# Changes to a minibinder against a CheW-like domain-containing protein

The target is a bacterial CheW-like domain-containing protein.

Target sequence: MSAAFQVKKQTTEQLTTFYVDGDLFGIEVMKVQEVAGRPNLFEVPLAPRFVKGLVNLRGQIATAIELREIYAKPEKQDQNQMSVICKIDGNLVSLIVDSIGDVVEVNSSDFEVVPDTIPPQVRRFIKGIYKMNGTLLSVLDLEALAKELSPANETTTNLNN

Starting binder sequence: MTLDELIEAMKKLQKELKKSGNKELESRFAKLAQRLMEAPNVTDEFIEEMFREVKKIEEELKQ

Co-folded model of the target and the binder:
Amino acid sequence: MSAAFQVKKQTTEQLTTFYVDGDLFGIEVMKVQEVAGRPNLFEVPLAPRFVKGLVNLRGQIATAIELREIYAKPEKQDQNQMSVICKIDGNLVSLIVDSIGDVVEVNSSDFEVVPDTIPPQVRRFIKGIYKMNGTLLSVLDLEALAKELSPANETTTNLNN
Amino acid sequence: MTLDELIEAMKKLQKELKKSGNKELESRFAKLAQRLMEAPNVTDEFIEEMFREVKKIEEELKQ
């Protein structure tokens, strides 16, 4: 009897999945607050290109992020895009995606590091991957995205009068 | 004043600023919009202050 066959713990996770330019992405289902249609946005001038704008969600500001820009995909003007709303450390983020996939169950022992073939500017927003039957599921690093939105929050910001 | 009312006022001003071509006021508006995006909390006092800044830009645009 080989010790290699005695796995002490296997855990499963559920991921909400979505498509961006035909590629499959996911985040932990527990981080998703809701899924909705494309929101009506207030565009912010001079914001990073991946910031599509702001949405008032019941008295709170959510920052709308275009995942096509984050993952270096061609721009697409499509009113049928969907929004995946997440809350991270008290901040609301609306992820603009092309379409919603299934909720999938994955085994944590199958989690792999991001391949070196993925460019660094994209890779920093991916926690890892799961190899699905016939496709690759990339797990989005939502915390890294949130930090990219507010790298200057540690300093006082003043507006000109 | 509500957050929805502030956002609508900002959308309206943004549209007028683009028509005007006044780059200085566009720059001031951009900083104001950035402040809204980065706000950790949206309080009534914050909304009122933001609205006052919107009104200042509107008044200068009329000159």

Every structure and binding effect described here is a computer prediction, and none is a measurement.

## Trial 1: Glu26Lys and Glu38Arg

Problem. Suppose Glu26Lys and Glu38Arg are introduced into the starting binder's second helix. What happens to its predicted binding?

Solution. It likely improves, and both changes enter the working design. Position 26 has no lasting contact with the target before or after. Glu38 grazes the target's Asn153, while Arg38 grazes its Pro151 and Glu154. Elsewhere, binder Gln34 gains a hydrogen bond to the backbone of target Pro45. A positive charge may suit the neighbourhood of Glu154, but neither change can be credited alone.

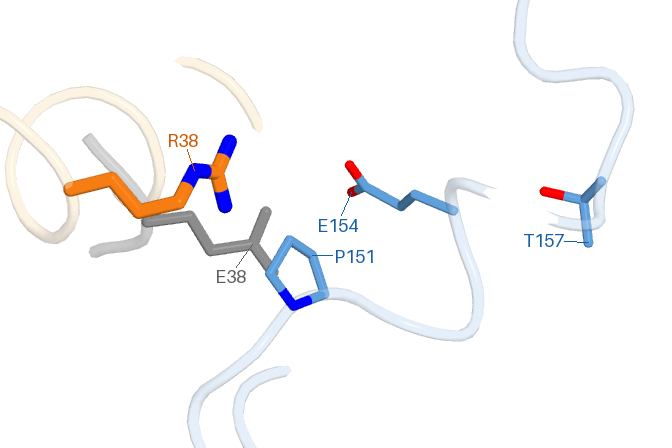
Glu38Arg, with the old side chain in gray, the new one in orange, and target Pro151, Glu154 and Thr157 in blue. Each close-up shows one of several predicted models, with close polar atoms joined by dashes; the discussion ignores those that don't recur across predictions.

## Trial 2: Phe29Leu and Ala33Val

Problem. If Phe29Leu and Ala33Val, in the second helix, are the only differences from the working design, does predicted binding remain the same?

Solution. No, it is predicted to fall sharply, so neither is kept. Phe29 rests against the target's Phe42 and Pro45, whereas Leu29 finds no stable contact. Val33 retains alanine's contact with target Phe42 and adds Val44 and Pro45, but binder Gln14 loses its hydrogen bond to the backbone of target Glu43. The added packing apparently cannot make up for these losses.

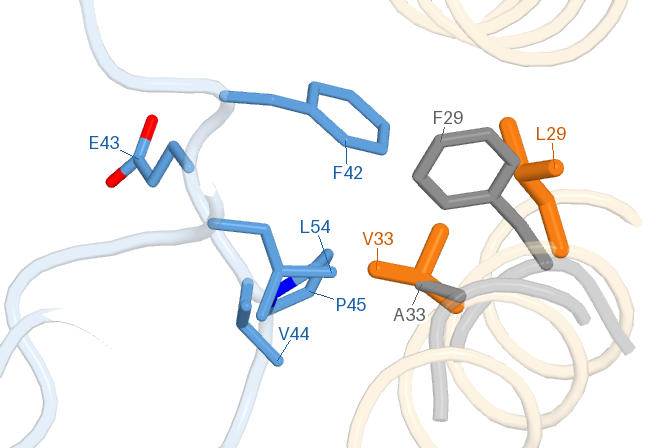
Phe29Leu and Ala33Val with target Phe42, Glu43, Val44, Pro45 and Leu54.

## Trial 3: Gln34His

Problem. Would Gln34His, in the second helix, make the modelled binder hold the target any differently from the working design?

Solution. Yes, it is predicted to bind more strongly, and His34 is carried forward. Histidine preserves glutamine's hydrogen bond to the backbone of target Pro45 and also lies against the target's Val44 and Ala47. Its compact ring probably suits this loop by offering a hydrogen-bond donor and a flat packing surface together.

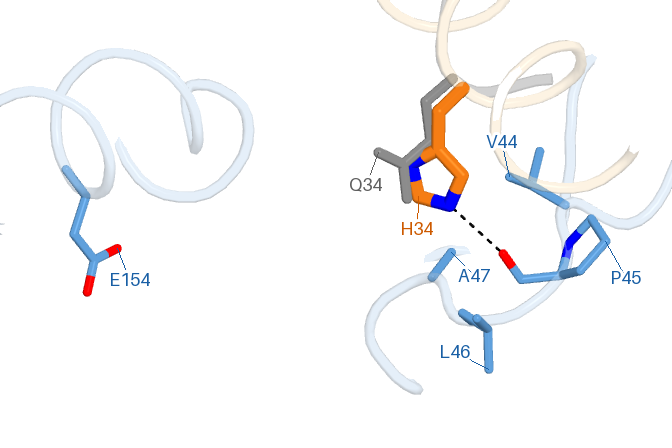
Gln34His with target Val44, Pro45, Leu46 and Ala47.

## Trial 4: Leu3Ala and Phe29Val

Problem. In your opinion, do Leu3Ala in the first helix and Phe29Val in the second push predicted affinity up or down?

Solution. Down, by a large computed margin, and the working design stands. Leu3 normally nestles against the target's Asn56, Gly59, Gln60 and Ile61, while Phe29 covers its Phe42 and Pro45. The variant cannot be placed reliably on the target, so its contacts are unknown. Shrinking both side chains plausibly removes support from separate parts of the interface.

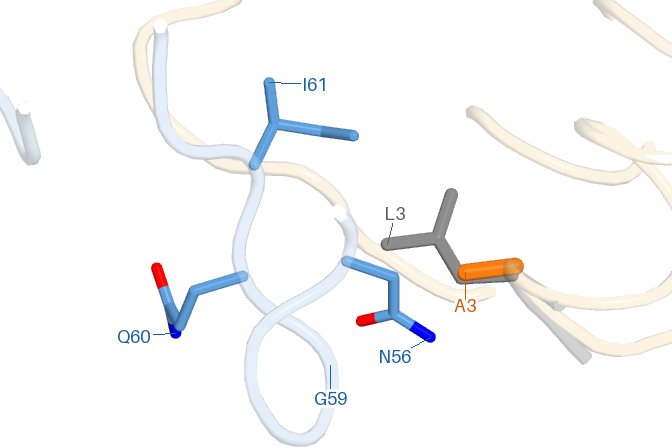
Leu3Ala, laid onto the earlier design's pose, with target Asn56, Gly59, Gln60 and Ile61.

## Trial 5: Asp4Glu and Lys11Leu

Problem. Are Asp4Glu and Lys11Leu, both in the first helix, expected to leave the target bound more firmly than the working design does?

Solution. No, the prediction is much less firmly, and both are dropped. Asp4 forms a hydrogen bond with target Asn56, which the longer Glu4 only brushes. Binder Ile7 also loses its packing against that asparagine. Leu11 meets target Phe42 as lysine does, so the losses around Asn56 seem the likelier cause, although the changes are not tested separately.

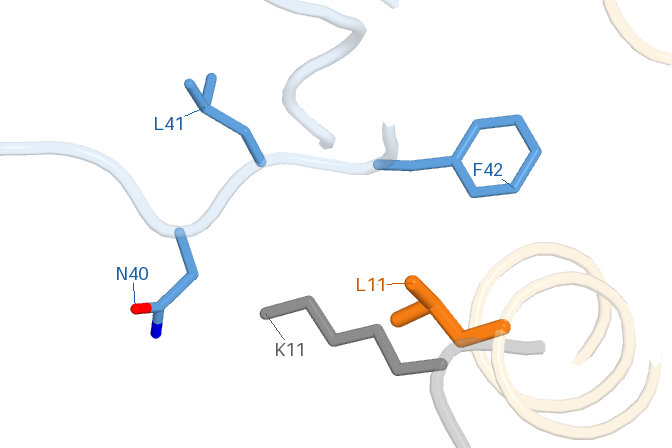
Lys11Leu with target Asn40, Leu41 and Phe42.

## Trial 6: Leu3Phe

Problem. Suppose the binder receives Leu3Phe. What happens to its predicted binding?

Solution. It probably weakens a great deal, so Leu3 stays. Phenylalanine still meets the target's Asn56, Gly59 and Ile61 but gives up Gln60. Binder Ile7 loses its contact with target Asn56, although binder Ala33 gains one with target Pro45. The larger, rigid ring may alter how the first helix sits.

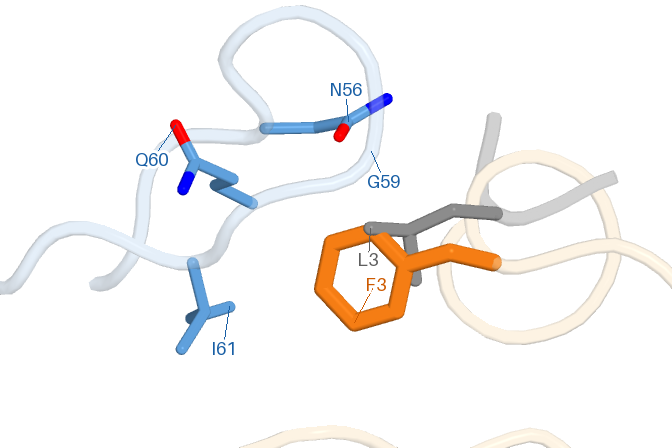
Leu3Phe with target Asn56, Gly59, Gln60 and Ile61.

## Trial 7: Gln14Asn and Leu36Ser

Problem. If Gln14Asn in the first helix and Leu36Ser in the second are the only differences from the working design, is predicted binding unchanged?

Solution. No, computed binding drops steeply, and neither is retained. The shorter Asn14 lacks glutamine's hydrogen bond to the backbone of target Glu43. Small, polar Ser36 only skims the target's Leu54 and Ile61, where leucine packs. Either loss could matter, and new interactions do not compensate: binder Ala30 meets target Leu46, binder Met37 meets target Val51, and the backbone of binder Val42 hydrogen-bonds to target Gln60.

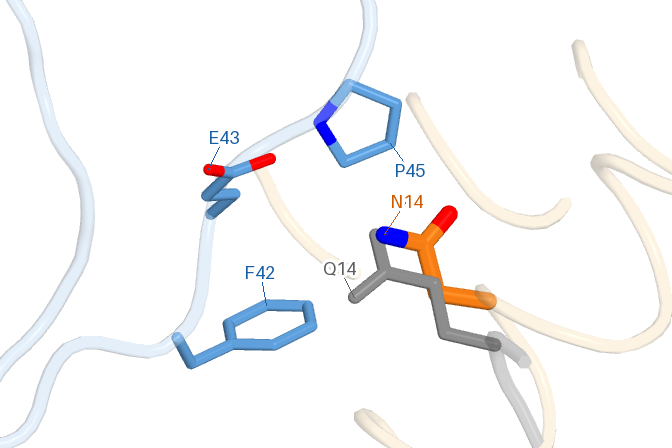
Gln14Asn with target Phe42, Glu43 and Pro45.

## Trial 8: Leu3Ile

Problem. Would Leu3Ile make predicted binding any different from that of the working design?

Solution. Yes, it is predicted to be weaker, and the change is set aside. Isoleucine keeps contact with the target's Asn56 and Ile61 but loses Gly59 and Gln60, and binder Ile7 again parts from Asn56. Leucine and isoleucine are the same size, which suggests that the position of the branch matters for reaching this stretch of the target.

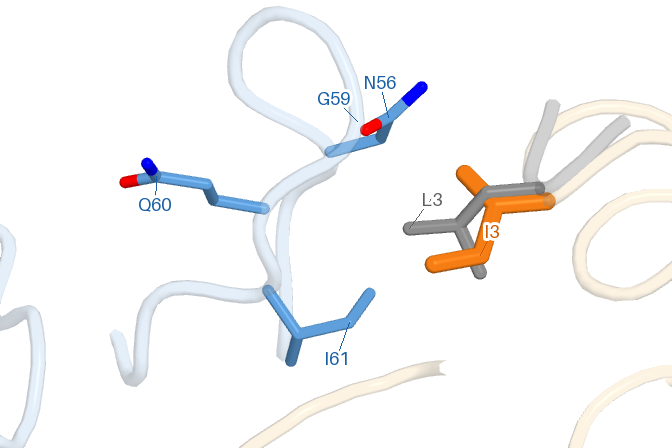
Leu3Ile with target Asn56, Gly59, Gln60 and Ile61.

## Trial 9: His34Tyr

Problem. Which way do you think His34Tyr moves the computed affinity, up or down?

Solution. Far down, according to the prediction, so His34 remains. Tyrosine retains contact with target Ala47 but loses the packing against Val44 and the hydrogen bond to the Pro45 backbone. An aromatic ring alone seems insufficient. Tyrosine's donor group sits much farther out than histidine's, probably in the wrong place for that bond.

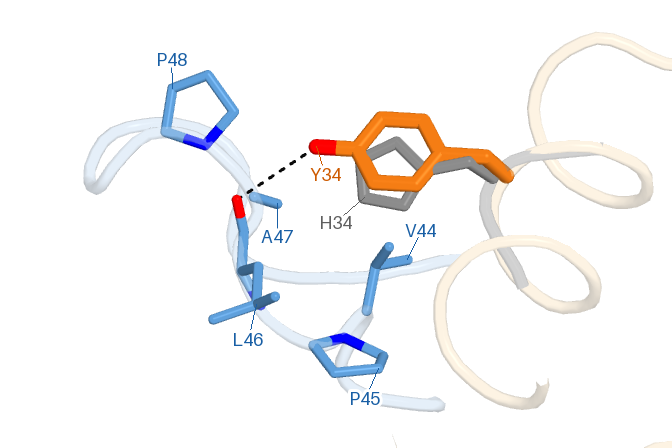
His34Tyr with target Val44, Pro45, Ala47 and Pro48.

## Trial 10: Ile7Val and Phe29Ile

Problem. With Ile7Val in the first helix and Phe29Ile in the second, would you expect a firmer hold on the target than the working design has?

Solution. No, the predicted hold is far looser, and both are discarded. Ile7 leans on target Asn56, while the shorter Val7 makes only glancing contact with the target's Phe42 and Ile61. Ile29 does not reproduce phenylalanine's packing against target Phe42 and Pro45. Binder Ala33 picks up target Val44, but reduced reach at either changed position may outweigh that.

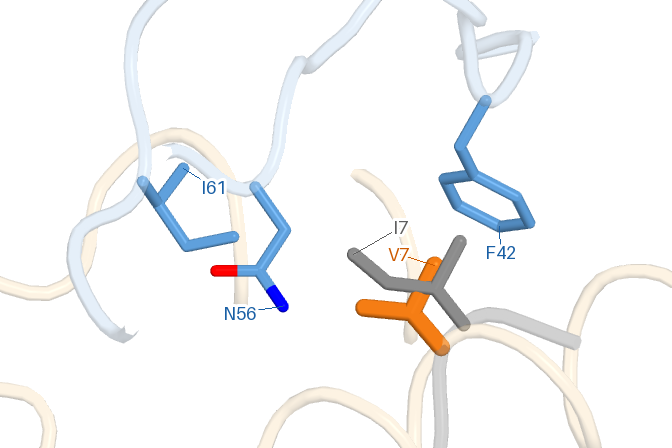
Ile7Val with target Phe42, Asn56 and Ile61.

## Trial 11: Phe29Asp

Problem. Suppose Phe29Asp is introduced by itself. How does predicted binding respond?

Solution. It probably weakens, and Phe29 is retained. Aspartate loses target Phe42 and hardly reaches Pro45, and a short, charged side chain seems poorly suited to that nonpolar surface. Binder Ile7 trades target Asn56 for Phe42, while binder Gln14 gains packing against target Phe42 and Pro45. These new contacts may cushion the loss of the ring.

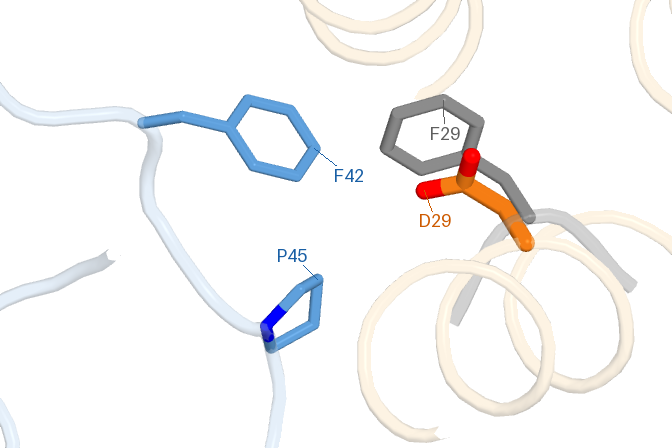
Phe29Asp with target Phe42 and Pro45.

## Trial 12: Gln14Leu and Ala30Val

Problem. If only Gln14Leu and Ala30Val separate a variant from the working design, does predicted binding stay the same?

Solution. No, it is computed to decrease greatly, and neither is adopted. In the working design, Gln14 bonds to the backbone of target Glu43, and Ala30 in the second helix sits against target Pro45. No dependable bound arrangement emerges for the variant. Leucine's side chain cannot form that hydrogen bond and valine may crowd the proline, but both explanations are tentative.

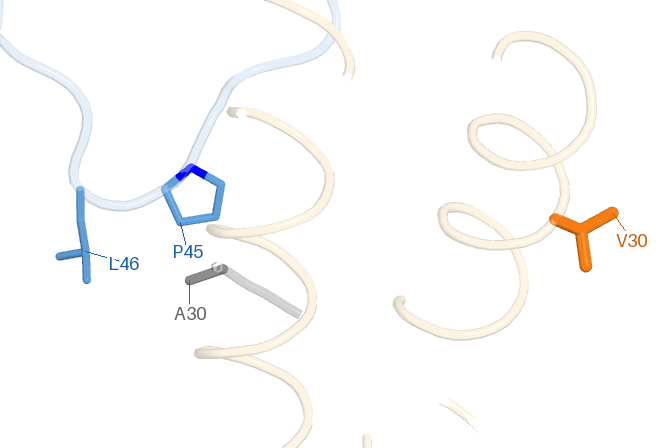
Ala30Val, laid onto the earlier design's pose, with target Pro45 and Leu46.

## Trial 13: Leu3Tyr and Lys11Val

Problem. Would Leu3Tyr and Lys11Val leave the modelled binder gripping the target any differently from the working design?

Solution. Yes, it is predicted to bind far more weakly, so the working design is unchanged. The changes replace the leucine lying against the target's Asn56, Gly59, Gln60 and Ile61, and the lysine lying against its Phe42. The variant's placement is too uncertain to assign new contacts. Tyrosine may fit as poorly as phenylalanine does at position 3, though valine, a weak helix former, could also contribute.

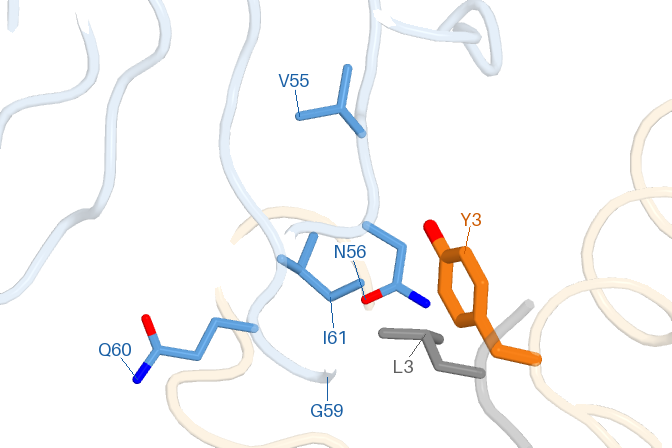
Leu3Tyr with target Val55, Asn56, Gly59, Gln60 and Ile61.

## Trial 14: Ile7Met and Met37Trp

Problem. In your view, do Ile7Met in the first helix and Met37Trp in the second send predicted affinity up or down?

Solution. Up, the prediction says, and both join the working design. Met7 keeps isoleucine's contact with target Asn56 and extends along the strand to Leu54 and Val55. Met37 rests only against target Leu54, whereas Trp37 also meets the target's Val44, Ala47, Pro48, Val51 and Thr63, with a hydrogen bond to Thr63. Binder His34 gives up target Ala47.

Methionine's flexible reach and tryptophan's broad ring, with its NH donor, both plausibly suit this largely nonpolar surface. Their separate contributions are unknown.

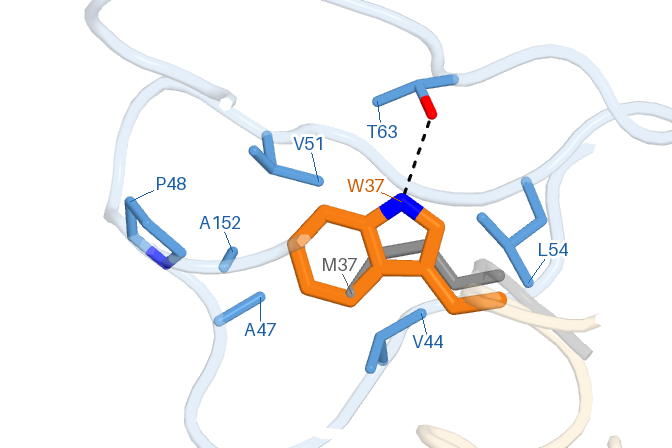
Met37Trp with target Val44, Ala47, Pro48, Val51, Leu54 and Thr63.

## Trial 15: Lys31Arg and Ala33Pro

Problem. Are Lys31Arg and Ala33Pro, in the second helix, expected to secure the target more firmly than the working design does?

Solution. No, much less firmly in the prediction, and both are left behind. Arg31 forms a hydrogen bond to target Asn160, which lysine only grazes. Pro33 adds the target's Val44 and Pro45 to alanine's contact with Phe42. However, binder Met7 loses target Val55, and binder Phe29 loses target Pro45. Proline lacks the backbone NH that sustains a helix, so distortion may offset the added contacts.

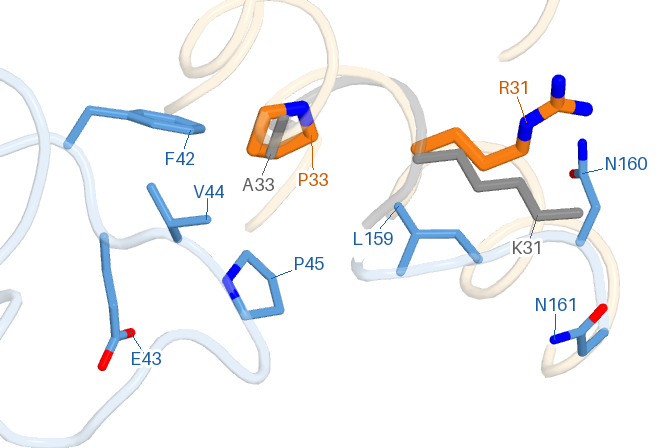
Lys31Arg and Ala33Pro with target Phe42, Val44, Pro45 and Asn160.

## Trial 16: Leu3Val and Lys11Ile

Problem. Suppose Leu3Val and Lys11Ile are introduced together. What becomes of predicted binding?

Solution. It probably weakens, and neither is kept. Val3 meets the target's Asn56, Gly59 and Ile61, as Leu3 does in the current working design. Ile11 still lies against target Phe42 but cannot make the hydrogen bond that Lys11 now forms with target Asn40. Binder Arg38 gains a salt bridge to target Glu154, yet the missing hydrogen bond or a looser fit of the smaller valine may matter more.

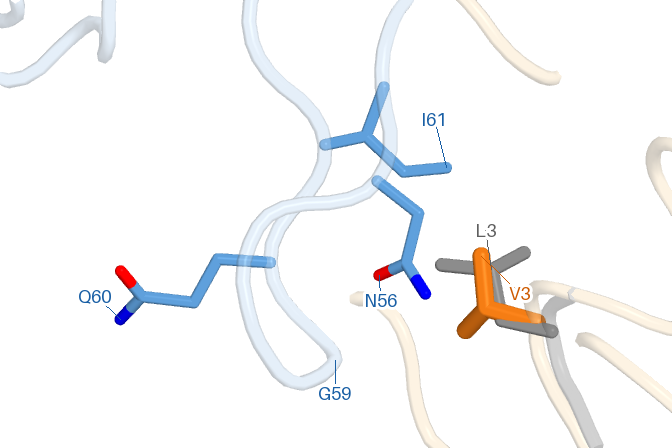
Leu3Val with target Asn56, Gly59, Gln60 and Ile61.

## The final design

The best design overall comes from trial 14 and carries Ile7Met, Glu26Lys, Gln34His, Met37Trp and Glu38Arg. It is predicted to bind far better than the starting binder, and its interface is modelled with confidence.

Final binder sequence: MTLDELMEAMKKLQKELKKSGNKELKSRFAKLAHRLWRAPNVTDEFIEEMFREVKKIEEELKQ

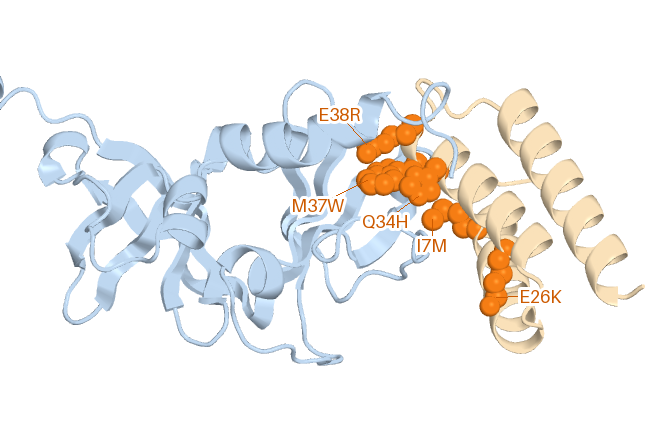
The whole final complex, with the target in pale blue, the binder in pale orange, and side chains that differ from the start as orange spheres.

## What this target wants from a binder

Around the target's Asn56 and Ile61, the predictions favor leucine at binder position 3, a hydrogen-bonding aspartate at 4 and a long, flexible methionine at 7. Target Phe42 is covered by binder Met10, Lys11, Phe29, Ala33 and Leu36, while Phe29 and the small Ala30 meet target Pro45. The best model also places hydrophobic Leu36 against target Leu54 and Ile61, and spreads Trp37 across the nonpolar patch beside target Thr63.

Well-placed hydrogen-bond donors are favored too: binder Gln14 and His34 for the target's backbone at Glu43 and Pro45, and binder Lys11 for target Asn40. Binder Lys18 adds a salt bridge to target Glu43.

The predictions disfavor aromatic or beta-branched residues at position 3, loss of the ring at 29 and tyrosine at 34. Paired changes suggest, less certainly, avoiding larger residues at 30 and 33, proline within the second helix, serine at 36, and replacements that remove the hydrogen bonds at 4, 11 or 14. Extra contacts fare best when the existing hydrogen bonds and most of the packing survive alongside them.